Designing a nanobody against a TfoX N-terminal domain-containing protein from a Cytophagales bacterium

Target, the TfoX N-terminal domain-containing protein: MTSPSEVLASIAEQQPDVYKLGKTFGNPCLKLVSTNKVPVMAREASIVLKLPQETINMLLKEEGNRMYIPMTGKPMKEWLEVPDTYAHRWEALIGEATAFIQTS

Starting nanobody, numbered sequentially along the chain: QVQLVESGGGLVQAGGSLRLSCAASGRSISTYVMGWFRQAPGKERDIVAAISPDGRNTYYADSVKGRFTISRDNAKNTVYLQMNSLKPEDTAVYYCNAENLDFRTGKLEDSWGQGTQVTVSS

In silico complex, binder last:
């Protein structure tokens, strides 16, 4: 099983015109080259993504997906934490998050 | 733009203590998550500690937990790292970081200091 950080690093390596690898508080993340926006960050066993609310509502019906709570302690709208039990979906979700954040 | 300047680094014997300071200017740090990171030669820059804008939530890497304490004084626009029981493996350049991820837009604003060297001799 490829770790969350390895998935992000691989995507940035494969698509260097779109993404650059970065960090938020030591967590690997992808930054869009064009805007410096962050569609996704990696945690030890999950990724956190900015997604449309309708996508989040559907994913929250599945066990383990949860609203992201940053260090400030408040759940953030449009940010979902997706555990590695769903790692097979991560690349597709990252693409959706990327498309979403560019229209935000 | 927030500017960050670290101080307090130096050479210390194992078991000793140092207190790092990070003076911010240009903008208040009261809305930023502040952090300390370190980078040893040939290694990636790794998080050491972080503290929420209001100071109520902290994070520590396992390797420093119980030995290091992060704190902030928003009135003085300054962040501190108290480092106790220092070990040779704590030797690194220590960087102060201010980050604000705007969760509404996804835009990341971050700033880094130039770093301060900490060397722990055995």
């Amino acid at each position: 099983m490829t770790s969350p950080s390895e998935v992000l690093a691989s995507i940035a390596e494969q698509q260097p015109d779109v993404y650059k690898l970065g960090k938020t508080f030591g967590n690997p993340c992808l930054k869009l080259v064009s805007t410096n926006k962050v569609p996704v960050m990696a945690r030890e066993a999950s990724i956190v993504l900015k997604l449309p609310q309708e996508t989040i509502n559907m994913l929250l019906k599945e066990e383990g997906n949860r609203m992201y709570i940053p260090m400030t302690g408040k759940p953030m709208k449009e940010w979902l934490e997706v555990p590695d039990t769903y790692a097979h979906r991560w690349e597709a979700l990252i693409g959706e998050a990327t498309a979403f954040i560019q229209t935000s | 733009q927030v500017q960050l300047v670290e101080s307090g680094g130096g050479l210390v014997q194992a078991g000793g203590s140092l207190r790092l300071s990070c003076a911010a200017s240009g903008r208040s740090i009261s809305t930023y998550v502040m952090g300390w990171f370190r980078q040893a030669p040939g290694k990636e820059r790794d998080i050491v500690a972080a503290i929420s804008p209001d100071g109520r939530n902290t994070y520590y890497a396992d390797s420093v937990k119980g030995r290091f304490t992060i704190s902030r004084d928003n009135a003085k626009n300054t962040v501190y790292l108290q480092m106790n029981s220092l070990k040779p493996e704590d030797t690194a350049v220590y960087y102060c970081n201010a980050e604000n991820l705007d969760f509404r837009t996804g835009k990341l604003e971050d700033s880094w200091g130039q770093g301060t060297q900490v060397t722990v001799s055995s």

The structures and the outcomes on this page were all computed by a structure prediction model; none was measured.

The first design tried phenylalanine 103 to leucine on the starting nanobody, which served as the template. Phe103 sits in CDR3, where its ring lay against the target's Tyr68, Pro70, Met76 and Trp79, and its backbone hydrogen-bonded to Trp79. The design scored far below the template in silico, so the starting nanobody was kept. The model no longer settled on a clear placement, so there are no new contacts to read. Leucine is also greasy but smaller and not aromatic, and it probably filled this patch less well.

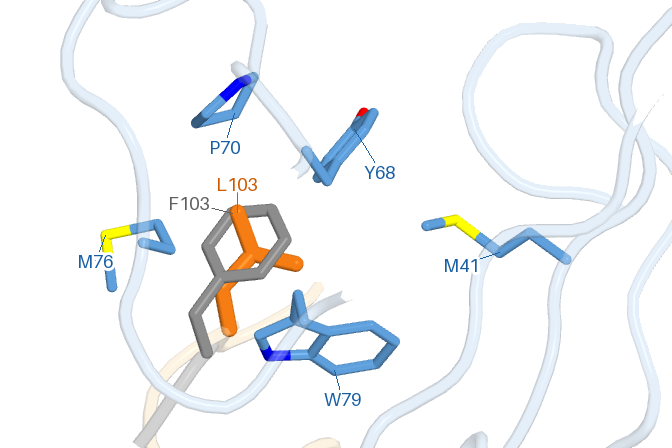
Phenylalanine 103 to leucine, with the old side chain in gray, the new one in orange and the target's Met41, Tyr68, Pro70, Met76 and Trp79 in blue. In every panel, a dashed line is a polar contact in that particular model; the text follows the consensus of the predictions, so the two can differ.

The next design combined valine 33 to methionine in CDR1 with glycine 106 to glutamine in CDR3. Val33 touched the target's Phe25, while Gly106 paired backbone to backbone with the target's Val38. Together the swaps underperformed the template by a wide margin in silico, and neither was carried forward. The binder's position became uncertain, and the pair cannot be split to assign blame. One plausible cause is that glutamine put a side chain where glycine has none, close to the target's backbone.

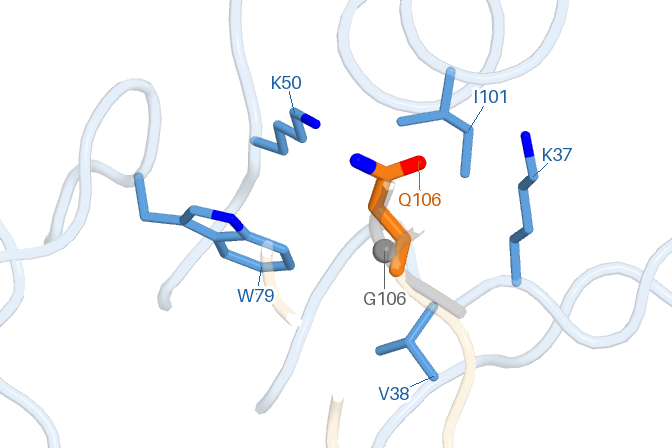
Glycine 106 to glutamine, with the target's Lys37, Val38, Lys50, Trp79 and Ile101.

Threonine 58 to aspartate came next, in CDR2. Thr58 only grazed the target's Met71. This design scored level with the template, which stayed unchanged. Asp58 made the same glancing contact, which fits a position at the margin of the interface, where even a new negative charge mattered little.

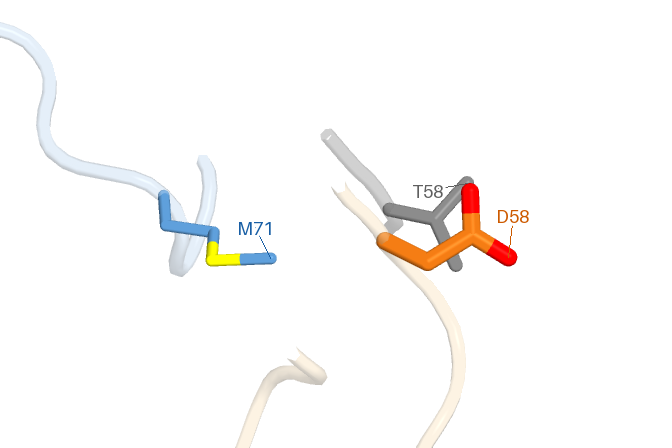
Threonine 58 to aspartate, with the target's Met71.

Another design paired tyrosine 59 to asparagine in CDR2 with glutamate 99 to arginine in CDR3. Tyr59 had a marginal contact with the target's Met71. Glu99 did more: it lay against Thr24 and Phe25 of the target, and its side chain hydrogen-bonded to the backbone of Phe25. The pair scored far below the template in silico and was dropped. No reliable contacts remained to compare. Reversing the charge at 99 places a positive side chain near the target's Lys23, a likely source of repulsion, though the swap at 59 may have contributed.

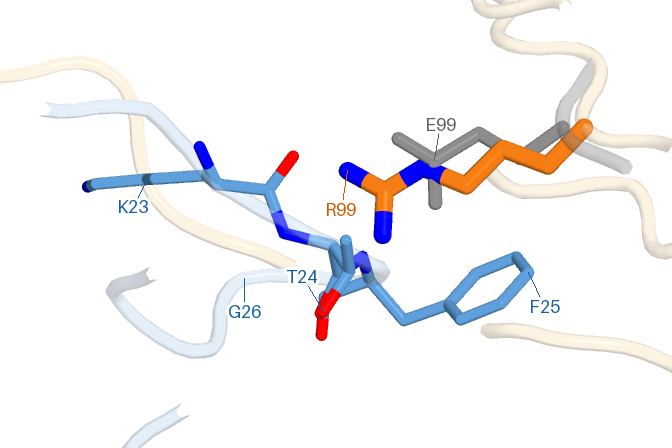
Glutamate 99 to arginine, laid onto the earlier design's pose, with the target's Lys23, Thr24, Phe25 and Gly26.

Position 99 was changed again in a design that joined valine 33 to threonine with glutamate 99 to tryptophan. The old residues were those already described: Val33 against the target's Phe25, and Glu99 against Thr24 and Phe25 with its hydrogen bond to the Phe25 backbone. In silico the design underperformed the template, which was retained. The predicted placement was again unclear. Tryptophan is far bulkier than glutamate and carries no charge, so it may have crowded this spot, but the result belongs to both swaps.

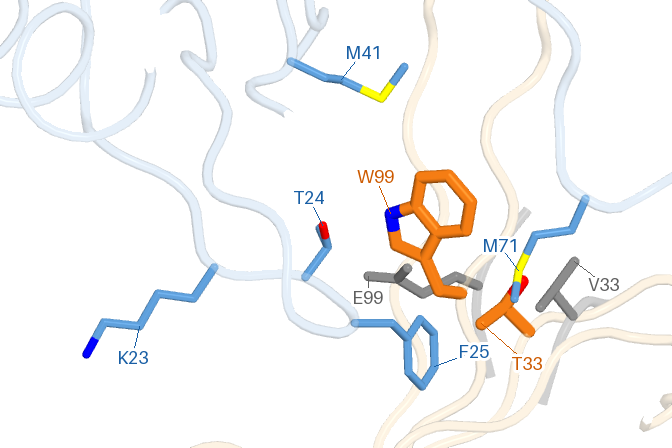
Glutamate 99 to tryptophan and valine 33 to threonine, with the target's Lys23, Thr24, Phe25, Met41 and Met71.

Proline 53 to asparagine was tried alone. Pro53, in CDR2, rested against the target's Thr72. The outcome was no real difference from the template, and the swap was not kept. Asn53 made only a slight contact with Thr72, so the prediction seems to place little weight on this touch.

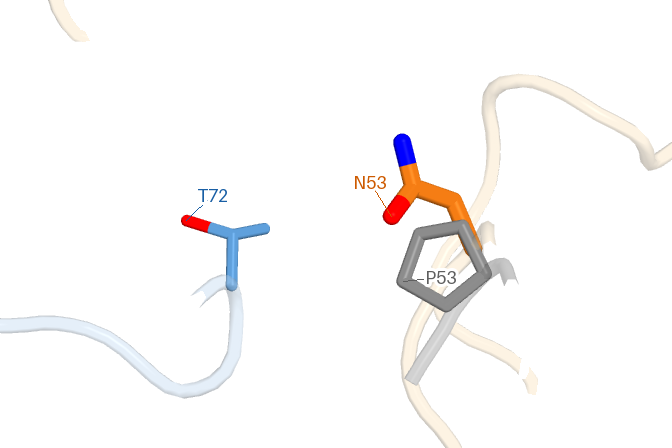
Proline 53 to asparagine, with the target's Thr72.

In CDR3, leucine 108 to threonine was the next single swap. Leu108 lay against the target's Thr24 and Val38, and its backbone hydrogen-bonded to Asn36. The design scored below the template, so Leu108 stayed. The new pose was too uncertain to show what Thr108 touched. Threonine is smaller and more polar than leucine, and it probably gave up greasy contact with Val38.

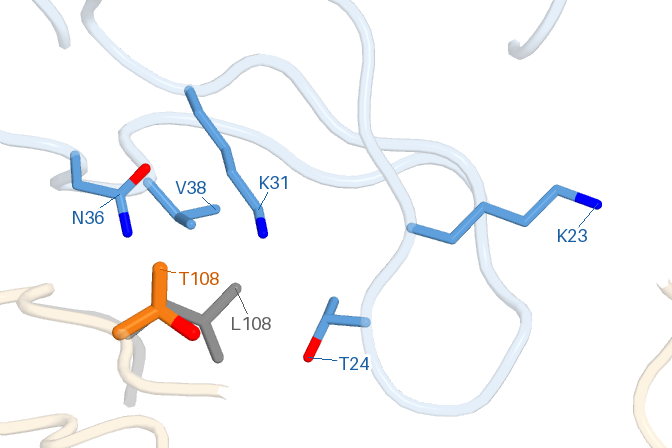
Leucine 108 to threonine, with the target's Lys23, Thr24, Lys31, Asn36 and Val38.

Valine 33 to isoleucine then tested CDR1 alone. Val33 was still in contact with the target's Phe25. The design and the template came out about even in silico, and the template did not change. Ile33 kept the contact with Phe25, while Pro53 lost its touch on the target's Thr72. Isoleucine is a slightly larger side chain of the same greasy kind, which fits the lack of change.

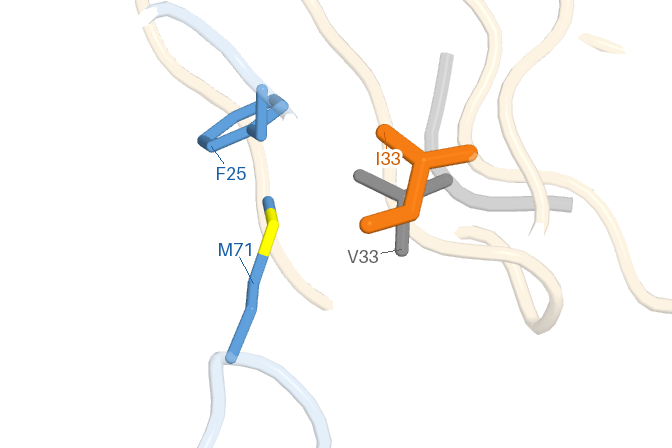
Valine 33 to isoleucine, with the target's Phe25 and Met71.

The following design carried threonine 31 to isoleucine in CDR1 and tyrosine 59 to arginine in CDR2. Thr31 had no steady contact with the target, and Tyr59 only skimmed Met71. The pair outperformed the template in silico, and both swaps were carried forward. Yet the contacts hardly moved: Ile31 still had no steady partner, and Arg59 skimmed Met71 as tyrosine had. Nothing in them explains the gain, and neither swap can be given the credit.

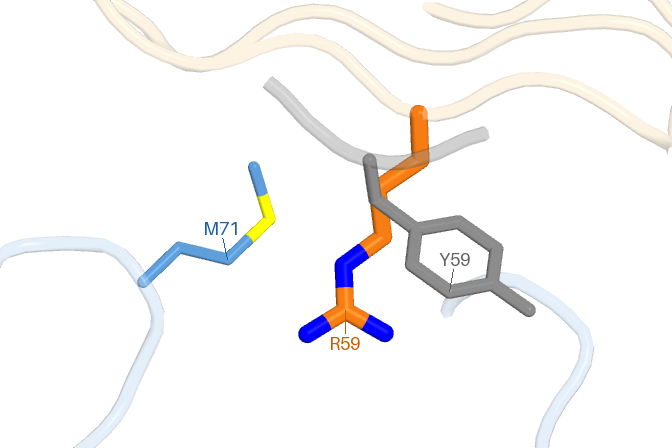
Tyrosine 59 to arginine, with the target's Met71.

On this new template, arginine 59 to isoleucine was combined with glycine 106 to isoleucine. Arg59 had its slight contact with the target's Met71, and Gly106 its backbone pairing with Val38. The design scored far below the template in silico, and both residues were restored. The model could not place the binder clearly. Isoleucine at 106 adds a bulky side chain where there was none, a likely problem that also fits the earlier glutamine, but here too the swap came with a partner.

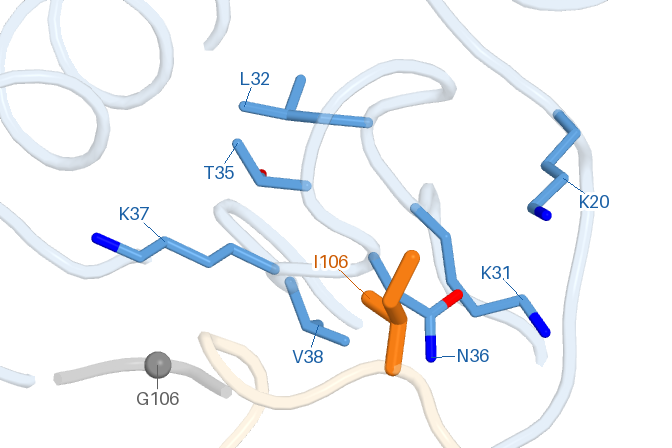
Glycine 106 to isoleucine, laid onto the earlier design's pose, with the target's Lys20, Lys31, Leu32, Thr35, Asn36, Lys37 and Val38.

Serine 52 to tyrosine in CDR2 and phenylalanine 103 to isoleucine in CDR3 were tried together. Ser52 touched the target's Met71, and Phe103 still covered Tyr68, Pro70, Met76 and Trp79, with its backbone bonded to Trp79. This design fell far short of the template in silico, which therefore stood. No dependable contacts could be read. Like leucine, isoleucine lacks the aromatic ring, which may be part of the reason; the much larger residue at 52 may be another.

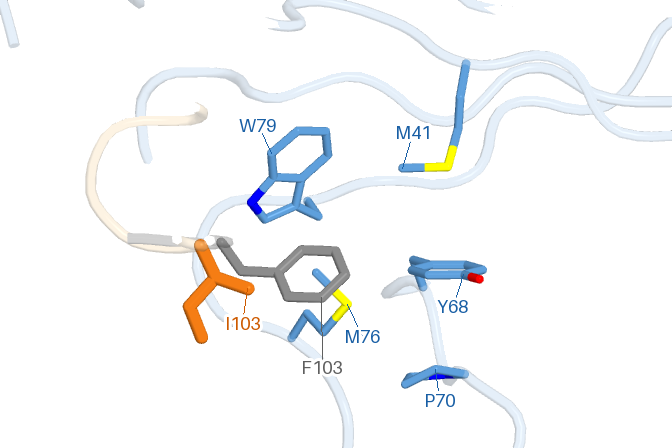
Phenylalanine 103 to isoleucine, with the target's Met41, Tyr68, Pro70, Met76 and Trp79.

Phenylalanine 103 to glutamate was then tried by itself, replacing the ring that lay among the target's Tyr68, Pro70, Met76 and Trp79. It scored above the template and became the new one. The backbone of Glu103 now hydrogen-bonded to both Lys50 and Trp79. Its side chain lay against Met76 and Lys77 and hydrogen-bonded to the backbone of Lys77. Elsewhere, Asn57 gained a side-chain hydrogen bond to the backbone of Thr72, and Leu101 reached Trp79. A negative charge beside a lysine is the likely attraction, and it is something the greasy replacements could not offer.

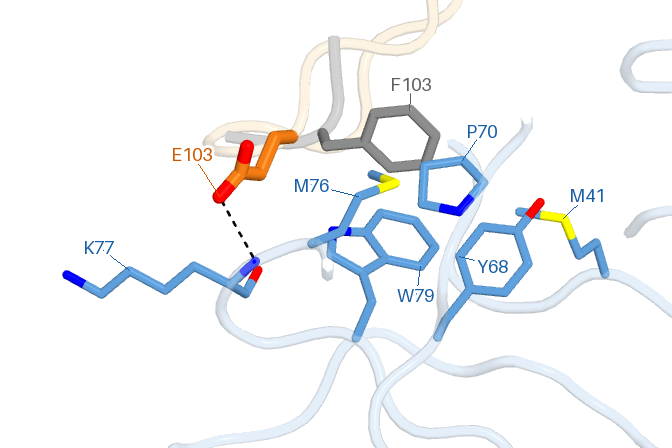
Phenylalanine 103 to glutamate, with the target's Met41, Tyr68, Pro70, Met76, Lys77 and Trp79.

Valine 33 to threonine returned in the next design, this time with aspartate 102 to tyrosine in CDR3. Val33 touched the target's Phe25, and Asp102 had a faint contact with Trp79. In silico the pair outperformed the template, and both swaps were kept. Thr33 held the contact with Phe25, and Tyr102 lightly met Met76 as well as Trp79. Leu101 gained contact with Met76, while Asn57 lost its bond to the Thr72 backbone. Tyrosine may suit this greasy, aromatic surface better than a charged aspartate, but the gain belongs to the pair. Threonine 33 had also been present in a weaker design, alongside Trp99.

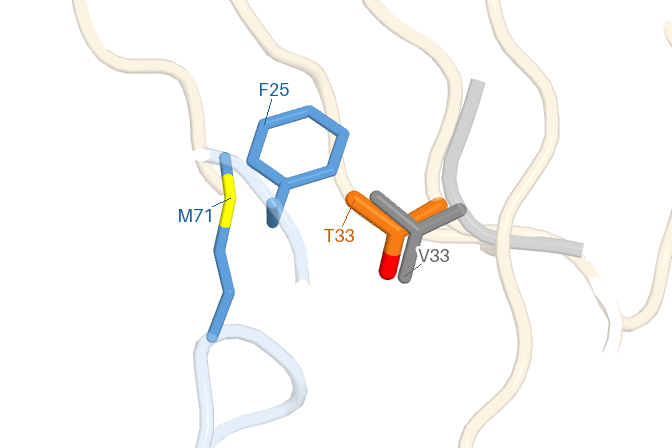
Valine 33 to threonine, with the target's Phe25 and Met71.

Glutamate 99 to asparagine was the next single swap. In this template, Glu99 hydrogen-bonded to the target's Thr24 and to the backbone of Phe25, and lay against both residues. The design scored far above the template and replaced it. Asn99 kept the bond to Thr24 and the contact with Phe25, but not the bond to the Phe25 backbone. Around it, Thr33 reached Met71, Asn97 reached Phe25, and the side chain of Asp110 bonded to the Phe25 backbone. Two contacts were lost: the salt bridge from Glu44 to the target's Lys23, and Leu101 on Met76. Asparagine is smaller and uncharged yet still polar, which may suit a place beside an aromatic ring, though the contacts do not fully account for so large a gain.

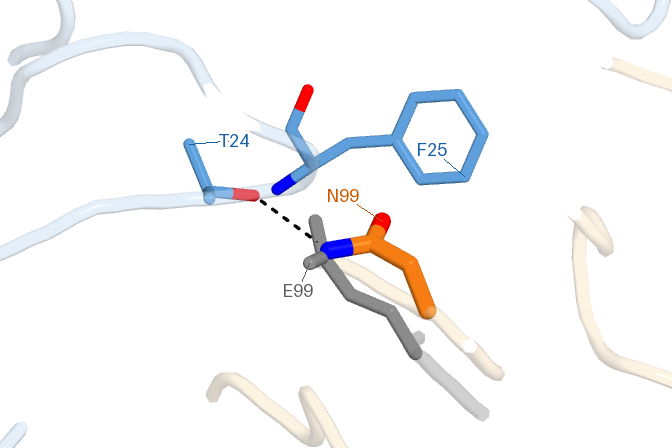
Glutamate 99 to asparagine, with the target's Thr24 and Phe25.

Glutamate 103 to arginine reversed the charge at a position that now bonded through its backbone to the target's Lys50 and Trp79, and through its side chain to the backbone of Lys77. The design scored far below the template in silico, and Glu103 was kept. Arg103 still touched Met76 and held the backbone bond to Trp79, but the bond to Lys50 and all contact with Lys77 were gone. Leu101 gained Met41, while Thr33 lost Met71 and Asp110 lost its bond to Phe25. Repulsion between arginine and the nearby lysines is the likely reason.

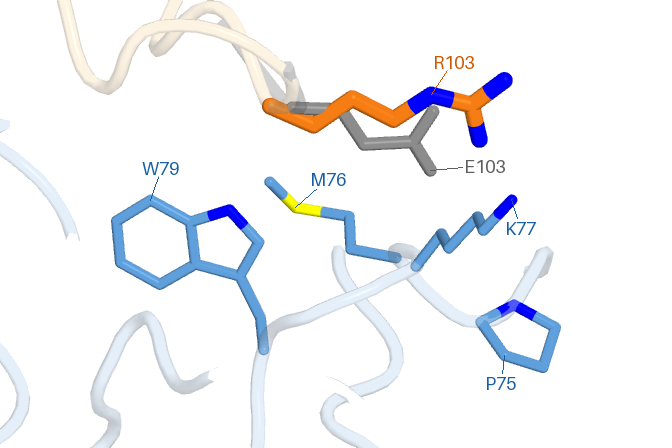
Glutamate 103 to arginine, with the target's Pro75, Met76, Lys77 and Trp79.

Asparagine 57 to phenylalanine was tried in CDR2, where the Asn57 side chain hydrogen-bonded to the backbone of the target's Met71 and Thr72. It underperformed the template in silico and was not adopted. Phe57 lay against the same two residues but made no hydrogen bonds, and Asp110 lost its bond to the Phe25 backbone. Phenylalanine's side chain cannot hydrogen-bond as asparagine's does, which probably cost more than its added greasy surface returned.

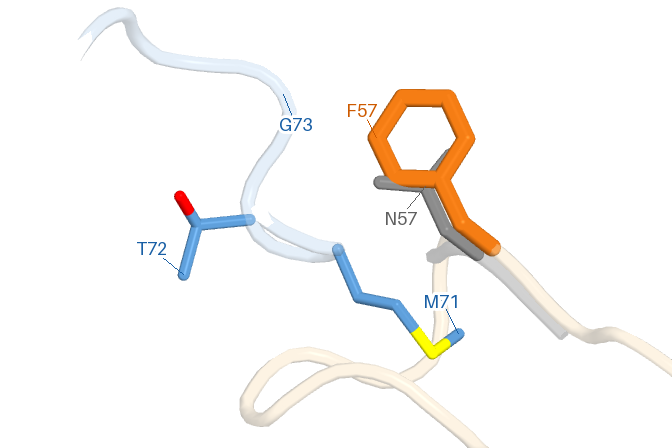
Asparagine 57 to phenylalanine, with the target's Met71, Thr72 and Gly73.

Asparagine 97 to tryptophan changed a CDR3 residue that rested against the target's Phe25. The result was a score far below the template, so Asn97 remained. The complex lost its clear predicted placement. Tryptophan is much larger than asparagine, and there was probably no room for it here.

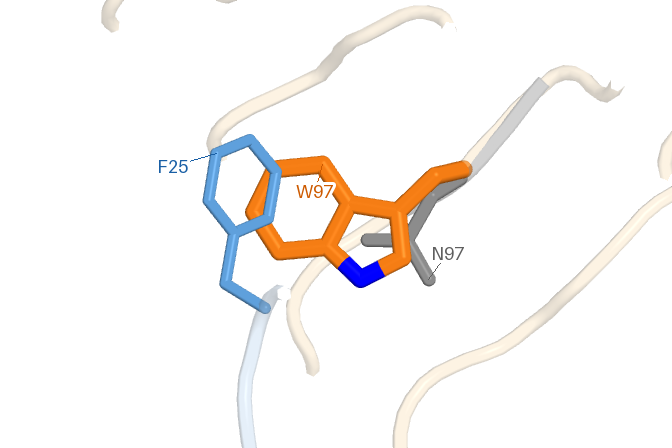
Asparagine 97 to tryptophan, laid onto the earlier design's pose, with the target's Phe25.

One more design joined glutamate 103 to tyrosine with glycine 106 to asparagine. Glu103 held its bonds to the target's Lys50, Lys77 and Trp79, and Gly106 its backbone pairing with Val38. In silico the pair trailed the template by a wide margin, and neither swap was kept. The new contacts could not be read with confidence. Tyrosine gives up the negative charge near Lys77, and asparagine adds a side chain at 106; either or both could be responsible.

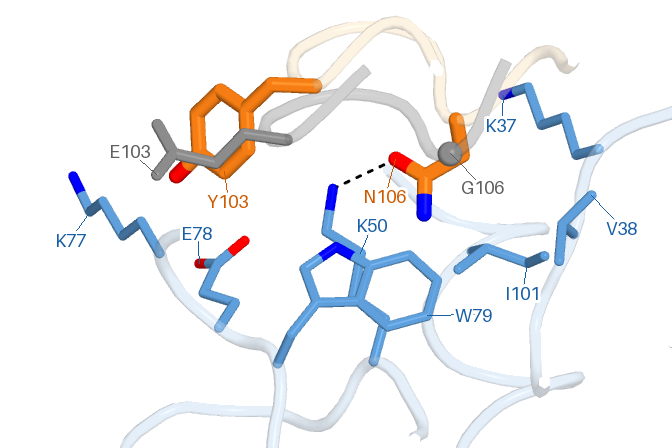
Glutamate 103 to tyrosine and glycine 106 to asparagine, with the target's Lys37, Val38, Lys50, Lys77, Glu78, Trp79 and Ile101.

The best design overall was therefore the template that had gained Asn99. It differs from the starting nanobody by Ile31, Thr33, Arg59, Asn99, Tyr102 and Glu103, and it scored far above it in silico.

Best design: QVQLVESGGGLVQAGGSLRLSCAASGRSISIYTMGWFRQAPGKERDIVAAISPDGRNTRYADSVKGRFTISRDNAKNTVYLQMNSLKPEDTAVYYCNANNLYERTGKLEDSWGQGTQVTVSS

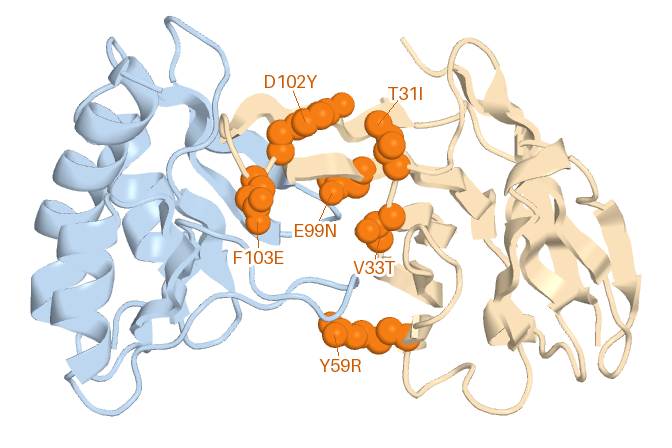
The whole final complex, with the target in pale blue, the binder in pale orange and the side chains that differ from the start as orange spheres.

What the predictions favor against this target is a CDR3 that meets Phe25 with small polar groups and the Lys77 region with a negative charge. At 103, glutamate did best. Phenylalanine was workable, but leucine and arginine each failed alone, and isoleucine and tyrosine failed in pairs. At 99, a small, uncharged polar residue such as asparagine was preferred over glutamate; arginine and tryptophan appeared only in weaker pairs. Asparagine also suited 97, where tryptophan did badly.

Position 108 favored a greasy leucine over threonine, and 57 favored an asparagine that can hydrogen-bond to the target's backbone at Met71 and Thr72. Glycine looks best kept at 106, since glutamine, isoleucine and asparagine all did poorly there, though always alongside another swap. Position 33 accepted valine or isoleucine equally, and threonine was part of one weaker and one stronger design.

Positions 53 and 58 had little influence in the swaps tried. Ile31 with Arg59, and Thr33 with Tyr102, helped as pairs, so their separate worth is unknown. The main things to avoid are bulky side chains at 97, and probably at 99, beside Phe25, and positive charge at 103 near Lys50 and Lys77.